# Designing a minibinder for a bacterial GNAT acetyltransferase

The target is a bacterial N-acetyltransferase of the GNAT family, enzymes that typically transfer an acetyl group from acetyl-CoA to an amine. The site is a surface of helices, neighboring strands and short loops, mixing hydrophobic and charged side chains. All structures and binding changes described here are computed predictions, not observations.

Target sequence: MELRQITTGKMDFMDLLLLGDEQEDMVMKYLERGEMAALFDGEDAIALSVVTKEGENLWELKNIAVLPAFQGKGYGKQLVRFWQEKLEGKGILQVGTGETPKTMGFYMACGFQFSHRITDFFVHHYDHPIVEDGILLKDMVYFSYKL

The starting 76-residue minibinder, our first lead: MSKEIRDVIEELEEILEEMKDPSEESRDELEERLGAAMWVIFKNGIDTSGLDFDGFEDMEENMRIVRNAIERLEAL

Predicted structure:
């Protein structure tokens, strides 16, 4: 696998972006200003991540997705590690995500810690119910990592 | 003790046994299962201080954390 930072044509990755964040208008809120890194198997992108700068010492992981056939092989962790290393010493990397056992376990294993909760985020900001791993998402849980 | 906490003790015991003879393929899975277990402990309002998994790839340290977590839960 080869990691590439994507500086142009980020819209070409929309199918993969929608795996990480189901609603296109939500993706469009951060895509242009975000920094994108993707993992390639030859010329095929199989995983990606998007990070934004939210303040002078605050960064946010806005999107992370791995194609289903490539999940469970450490690629998501590889993308998180890339940002942790690239942004070392530059403050806090935070992520807001849905509360499922798999997702909570993933970020805990990447060294993130619980930060705060936004009640009913998925209820208020999406135009349809968001279901992950059979669980209806309601609150958004934020994790943080000291860079 | 709630069923959820009894289940997480059982899961931690299983994780600990697997850590004693891990396959190369199971290491990331074990770390994620441990993370999920720590999340259950945390959301139930149980003190998780000293159970920090941040950046550790050391299996011996992870096993120490699991043993401490089990002991803490059993003392409730």
């Amino acid at each position: 696998m080869e990691l590439r930072q994507i500086t142009t044509g980020k819209m070409d990755f929309m199918d993969l972006l929608l795996l990480g964040d189901e609603q296109e208008d939500m993706v469009m809120k951060y895509l242009e200003r975000g920094e994108m890194a993707a993992l390639f198997d030859g010329e095929d992108a199989i995983a990606l991540s998007v990070v934004t700068k939210e303040g002078e010492n605050l960064w946010e992981l806005k999107n992370i997705a791995v194609l289903p056939a490539f999940q469970g092989k450490g690629y998501g962790k590889q993308l998180v590690r890339f940002w942790q290393e690239k942004l070392e010493g530059k403050g806090i990397l935070q992520v807001g995500t849905g509360e499922t056992p798999k997702t909570m376990g993933f970020y805990m294993a990447c060294g993130f810690q619980f930060s705060h909760r936004i009640t009913d985020f998925f209820v208020h900001h999406y135009d349809h119910p968001i279901v992950e791993d059979g669980i209806l998402l309601k609150d958004m849980v934020y994790f943080s990592y000291k860079l | 003790m709630s069923k959820e906490i009894r289940d997480v003790i059982e899961e931690l015991e299983e994780i600990l046994e697997e850590m004693k003879d891990p396959s190369e393929e199971s290491r990331d899975e074990l770390e994620e299962r441990l993370g999920a277990a720590m999340w259950v402990i945390f959301k139930n309002g149980i003190d998780t201080s000293g159970l920090d998994f941040d950046g550790f790839e050391d299996m011996e340290e992870n096993m120490r954390i699991v043993r401490n977590a089990i002991e803490r839960l059993e003392a409730l």

Every substitution is made in the binder, and each design is compared with the current lead.

## Glutamate 31 to isoleucine, lysine 43 to glutamate

Both positions lie in the binder's second helix, where Glu31 forms a salt bridge with target Lys77 and Lys43 grazes target Glu99. Predicted binding is greatly reduced, and no reliable complex emerges. Isoleucine cannot pair with lysine, and Glu43 may repel Glu99, so either substitution could be responsible.

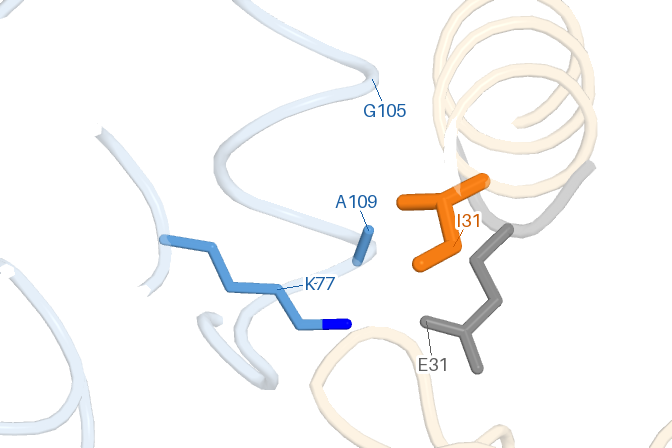
Glutamate 31 to isoleucine, overlaid on the earlier pose near Lys77, Gly105 and Ala109, with the old side chain gray, the new one orange and target residues blue. Only one of the repeated predictions is pictured each time, with dashes for its possible hydrogen bonds; a bond that most other predictions lack is treated as absent in the text.

## Tryptophan 39 to leucine

Trp39, in the second helix, hydrogen-bonds to target Glu99 and nestles against Glu99, Met104, Phe114, Val141 and Phe143. Leucine is predicted to diminish binding sharply, leaving the binder's placement uncertain. It is hydrophobic, but probably too small for this patch, and its side chain cannot donate a hydrogen bond.

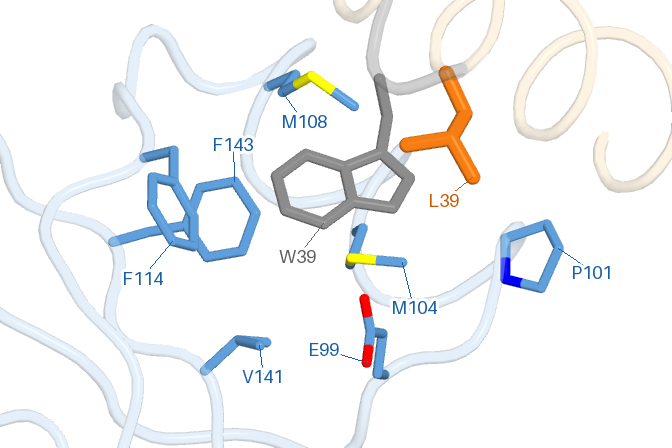
Tryptophan 39 to leucine, with target Glu99, Met104, Phe114, Val141 and Phe143.

## Glutamate 57 to valine

Glu57 sits in a binder loop and only brushes target Arg81. With valine, predicted binding falls steeply and no dependable pose remains. So light a contact hardly explains this, though a negative charge near the arginine may matter.

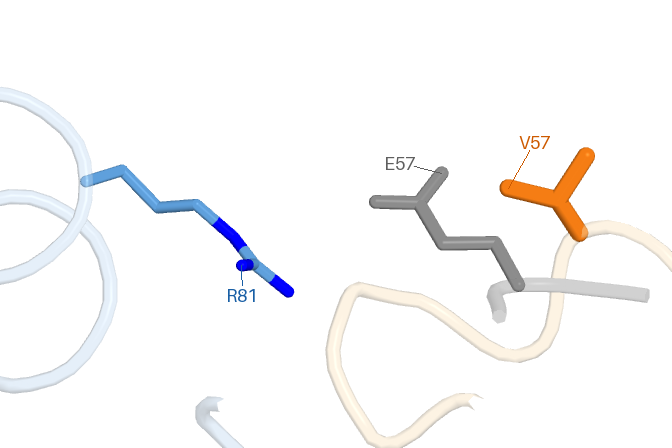
Glutamate 57 to valine, overlaid on the earlier pose beside target Arg81.

## Tryptophan 39 to phenylalanine, aspartate 54 to asparagine

Trp39 spans the target's hydrophobic patch and bonds to Glu99, while loop residue Asp54 just reaches target Tyr145. The pair is predicted to diminish binding severely, with no convincing docking. Phenylalanine is aromatic but lacks tryptophan's breadth and ring NH, a plausible cause, although Asn54 may contribute.

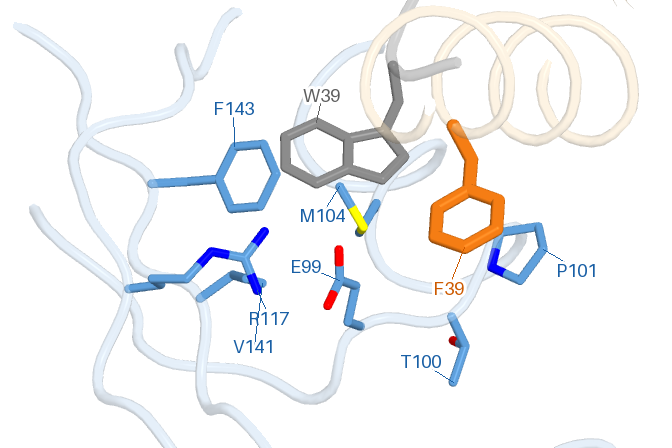
Tryptophan 39 to phenylalanine, with target Glu99, Met104, Val141 and Phe143.

## Glutamate 31 to aspartate

This substitution shortens the acid that pairs with target Lys77. Predicted binding is improved, and the design becomes the current lead.

Asp31 keeps the salt bridge, and binder Lys43 now forms one with target Glu99. The backbone of binder Gly55 also gains hydrogen bonds to target Lys77 and the Ala109 backbone. A shorter side chain may let both helix and loop settle closer to the target.

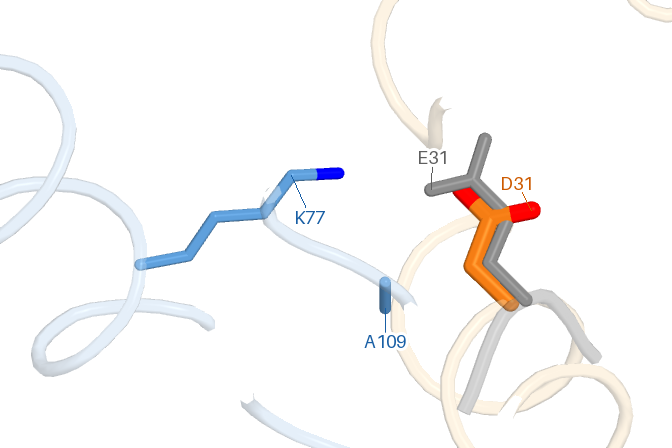
Glutamate 31 to aspartate, with target Lys77 and Ala109.

## Glutamate 32 to proline, aspartate 52 to proline

Glu32, in the second helix, rests against target Phe106, and loop residue Asp52 skims target Gln113. The result is a large loss of predicted binding, without a trustworthy pose. Proline lacks the backbone NH that a helix needs and also restricts loop shape, so either change could distort the binding face.

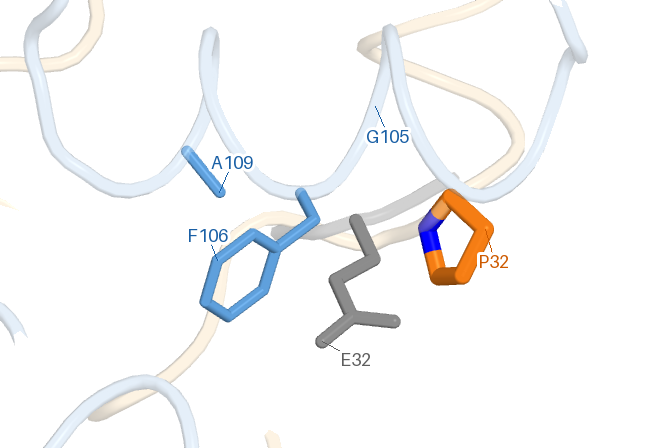
Glutamate 32 to proline, overlaid on the earlier pose near target Gly105, Phe106 and Ala109.

## Tryptophan 39 to asparagine

Here a small polar residue replaces the ring lying across target Met104, Phe114, Val141 and Phe143. Predicted binding is much reduced, and the complex is poorly defined. Asparagine can donate a hydrogen bond, but that apparently cannot substitute for broad hydrophobic coverage.

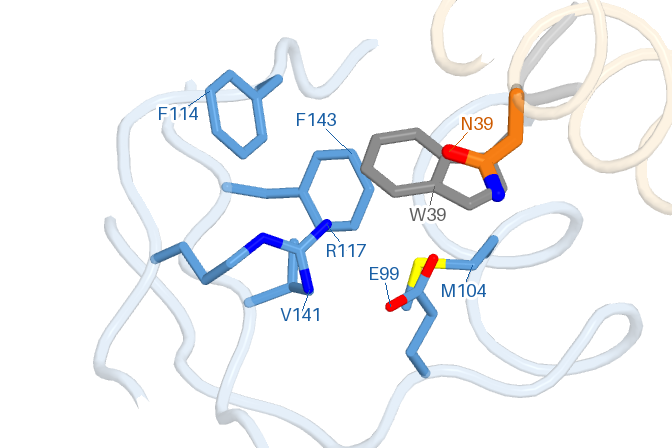
Tryptophan 39 to asparagine, overlaid on the earlier pose among target Glu99, Met104, Phe114, Val141 and Phe143.

## Alanine 36 to tyrosine

Ala36, in the second helix, lightly contacts target Pro101 and Gly105. Tyrosine is predicted to diminish binding drastically, and the binder finds no clear seat. The two helices probably approach too closely here to admit a ring. A light contact need not mean spare room.

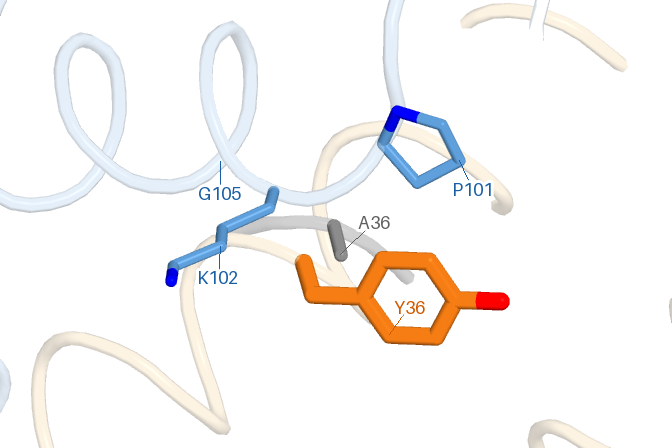
Alanine 36 to tyrosine, with target Pro101, Lys102 and Gly105.

## Glutamate 32 to arginine

This design reverses the charge of the residue leaning on target Phe106. Predicted binding drops a long way, with no credible pose. Arginine suits helices well, so the likelier problem is its bulk or its positive charge near the target's lysines.

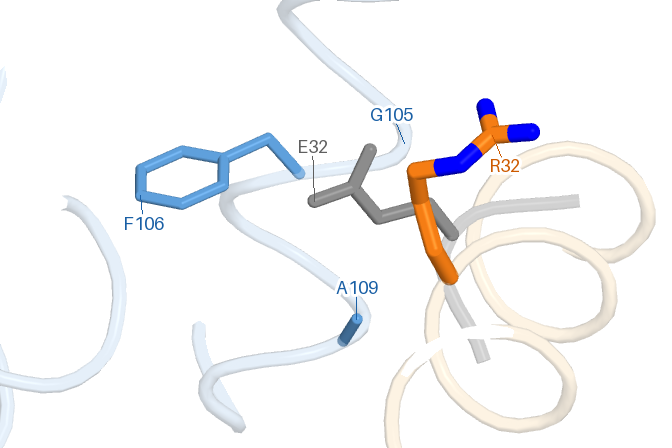
Glutamate 32 to arginine, with target Gly105, Phe106 and Ala109.

## Tryptophan 39 to alanine

Alanine trims away the whole ring that meets target Glu99 and the hydrophobic patch. Predicted binding is heavily reduced, and no reliable arrangement is found. Every replacement tried at this position is smaller than tryptophan, which suggests that filling the patch is central.

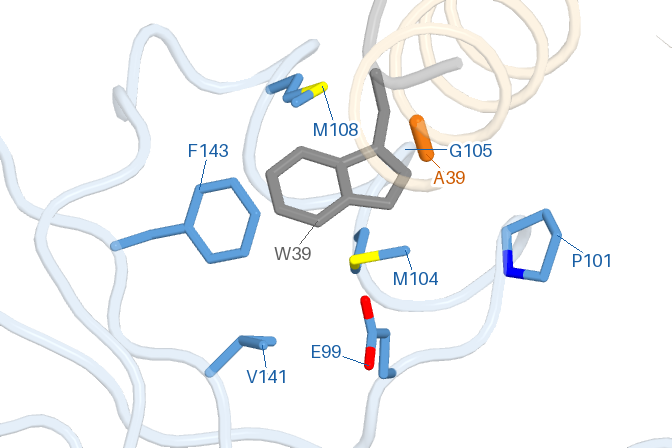
Tryptophan 39 to alanine, with target Glu99, Met104, Val141 and Phe143.

## Aspartate 54 to tyrosine

In the current lead, loop residue Asp54 makes glancing contact with target Ala109, Cys110 and Gly111. Tyrosine is predicted to diminish binding, so the lead stands.

Tyr54 hydrogen-bonds to target Gln84 and lies against Cys110 and Gly111, while binder Glu57 gains a salt bridge with target Arg81. However, binder Gly55 loses its backbone hydrogen bond to target Lys77. The ring may shift the loop at a cost that the new contacts do not repay.

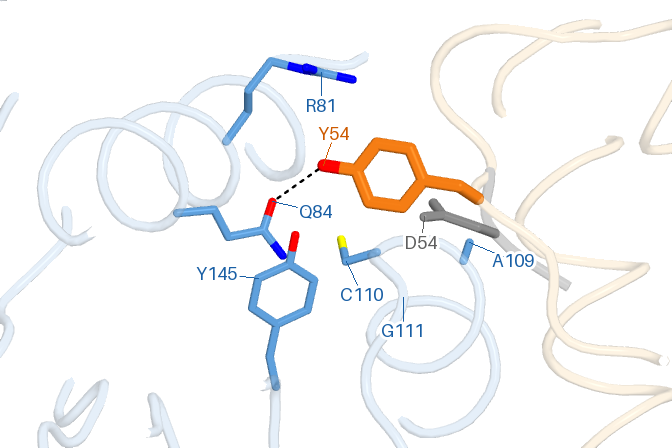
Aspartate 54 to tyrosine, with target Arg81, Gln84, Cys110 and Gly111.

## Phenylalanine 53 to methionine

Phe53, in the same loop, presses against target Met108 and Ala109. Methionine is predicted to boost binding, and this design takes over as the current lead, retaining Asp31.

Met53 contacts Ala109, and binder Phe56 stops packing against target Lys77. These contacts do not explain the gain, but a flexible chain may fit the helix surface more easily than a rigid ring.

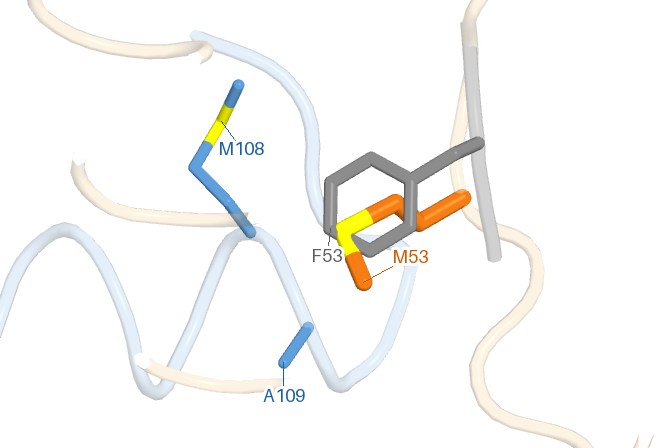
Phenylalanine 53 to methionine, with target Met108 and Ala109.

## Glutamate 32 to proline, glutamate 57 to histidine

Glu32 now lies against target Gly105 and Phe106, whereas Glu57 has no persistent partner. Together the substitutions greatly reduce predicted binding and leave the pose unresolved. Proline may disrupt the helix, but removing the acid at 57 was also costly earlier, so the blame cannot be assigned.

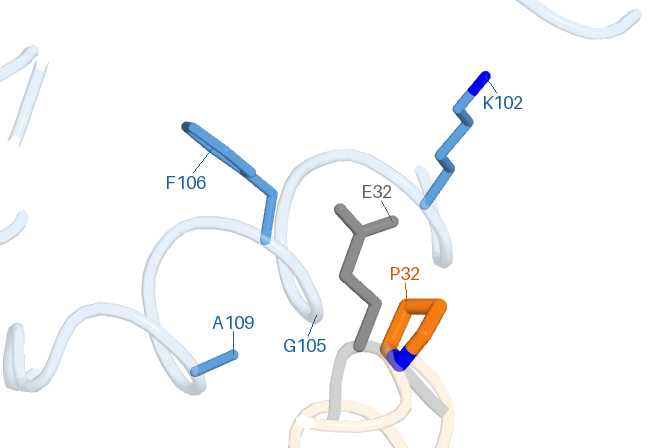
Glutamate 32 to proline, overlaid on the earlier pose near target Lys102, Gly105 and Phe106.

## Methionine 38 to leucine, phenylalanine 56 to methionine

Met38, in the second helix, grazes target Met108, and loop residue Phe56 grazes target Arg81. Predicted binding is improved, and both substitutions pass into the current lead.

The new side chains make the same faint contacts, while binder Glu57 now rests against target Lys77. Repacking within the binder may reposition the loop, though neither substitution can be credited alone.

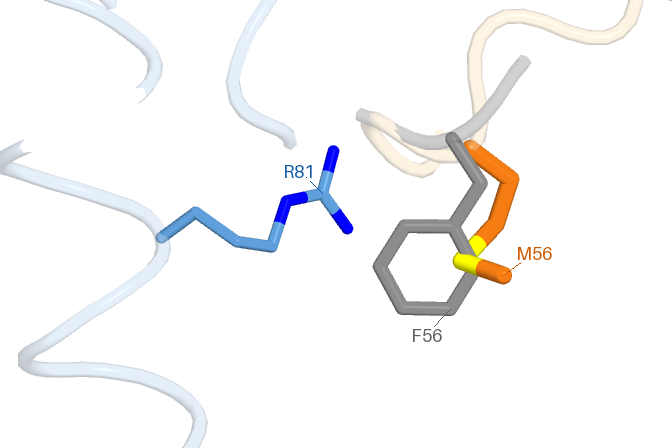
Phenylalanine 56 to methionine, with target Arg81.

## Glutamate 25 to proline

Glu25 lies in a loop ahead of the second helix, with no lasting target contact. Predicted binding is essentially unchanged, and the lead keeps glutamate. Pro25 also stays clear of the target, and a loop away from the interface can probably absorb its rigidity.

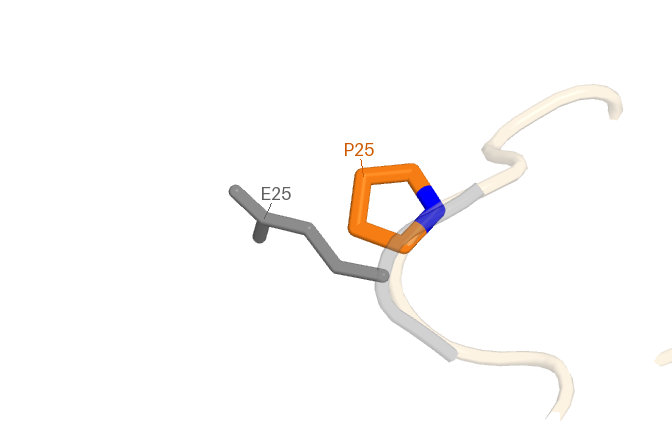
Glutamate 25 to proline, with no target residue close enough to draw.

## Lysine 43 to valine

In the current lead, Lys43 of the second helix forms a salt bridge with target Glu99. Valine is predicted to diminish binding greatly, with no secure pose. It removes the charge pair and is a poorer helix former. The loss fits the earlier design carrying Glu43 and suggests a need for positive charge here.

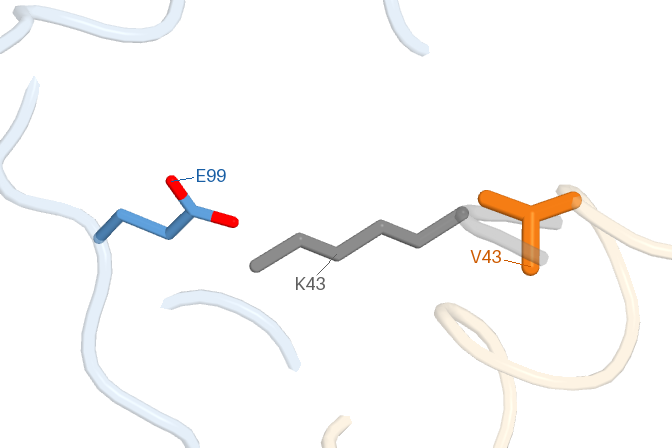
Lysine 43 to valine, overlaid on the earlier pose beside target Glu99.

## Methionine 53 to leucine

In the current lead, Met53 reaches from its loop to both Met108 and Ala109 of the target. Leucine leaves predicted binding about level, so methionine stays. Leu53 covers the same residues, suggesting that either medium-sized, nonaromatic hydrophobic side chain serves.

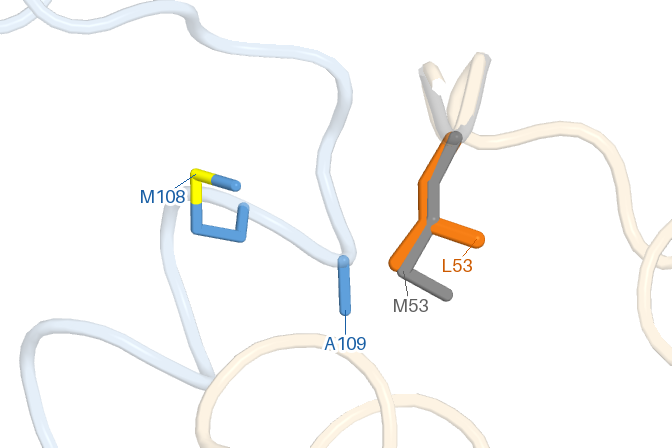
Methionine 53 to leucine, with target Met108 and Ala109.

## Valine 66 to alanine

Val66 belongs to the binder's third helix and has no regular contact with the target. Alanine is predicted to boost binding, giving a new lead.

Ala66 likewise stays off the target, but binder Glu57 trades its packing against target Lys77 for a salt bridge with Arg81. The effect is presumably indirect: alanine favors helices, and its smaller size may let the fold adjust.

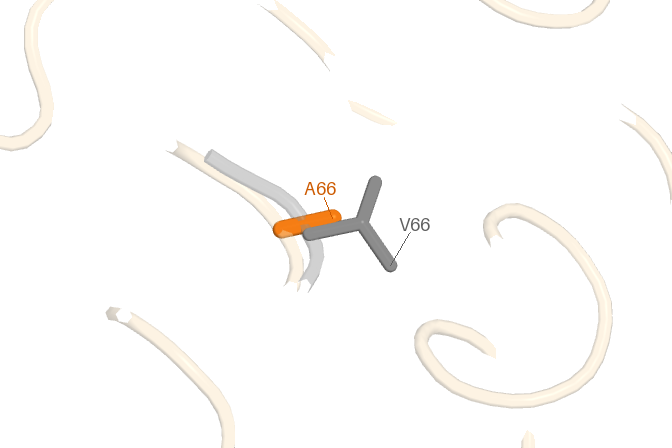
Valine 66 to alanine, with no target residue close enough to draw.

## The resulting binder

This last design is the best overall, carrying Asp31, Leu38, Met53, Met56 and Ala66. Its predicted binding is greatly improved over the start, and its interface is modelled with confidence.

Final sequence: MSKEIRDVIEELEEILEEMKDPSEESRDELDERLGAALWVIFKNGIDTSGLDMDGMEDMEENMRIARNAIERLEAL

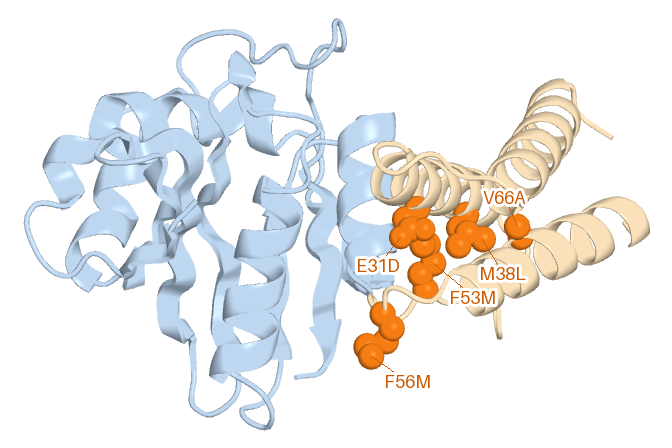
The whole final complex, with the target pale blue, the binder pale orange and side chains that differ from the start as orange spheres.

## What this target wants from a binder

The predictions favor a helix anchored by tryptophan at binder position 39, covering target Met104, Phe114, Val141 and Phe143 and hydrogen-bonding to Glu99. Binder Phe42 adds packing against Phe114, while Glu32 rests on target Gly105 and Phe106.

Complementary charges flank this center. Binder Lys43 pairs with target Glu99, and binder Asp28, Asp31 and Glu57 meet target Lys77 in the final model, with Glu57 also bridging to Arg81. Aspartate is preferred to glutamate at 31. At binder position 53, methionine or leucine suits target Met108 and Ala109.

The predictions argue against shrinking Trp39, placing tyrosine at 36 or 54, putting arginine at 32, or removing the charges at 43 and 57. Proline at 32 is suspect, though it is only tried alongside other substitutions. Beyond these positions, the favored changes are modest ones among the binder's hydrophobic residues, even some that scarcely meet the target.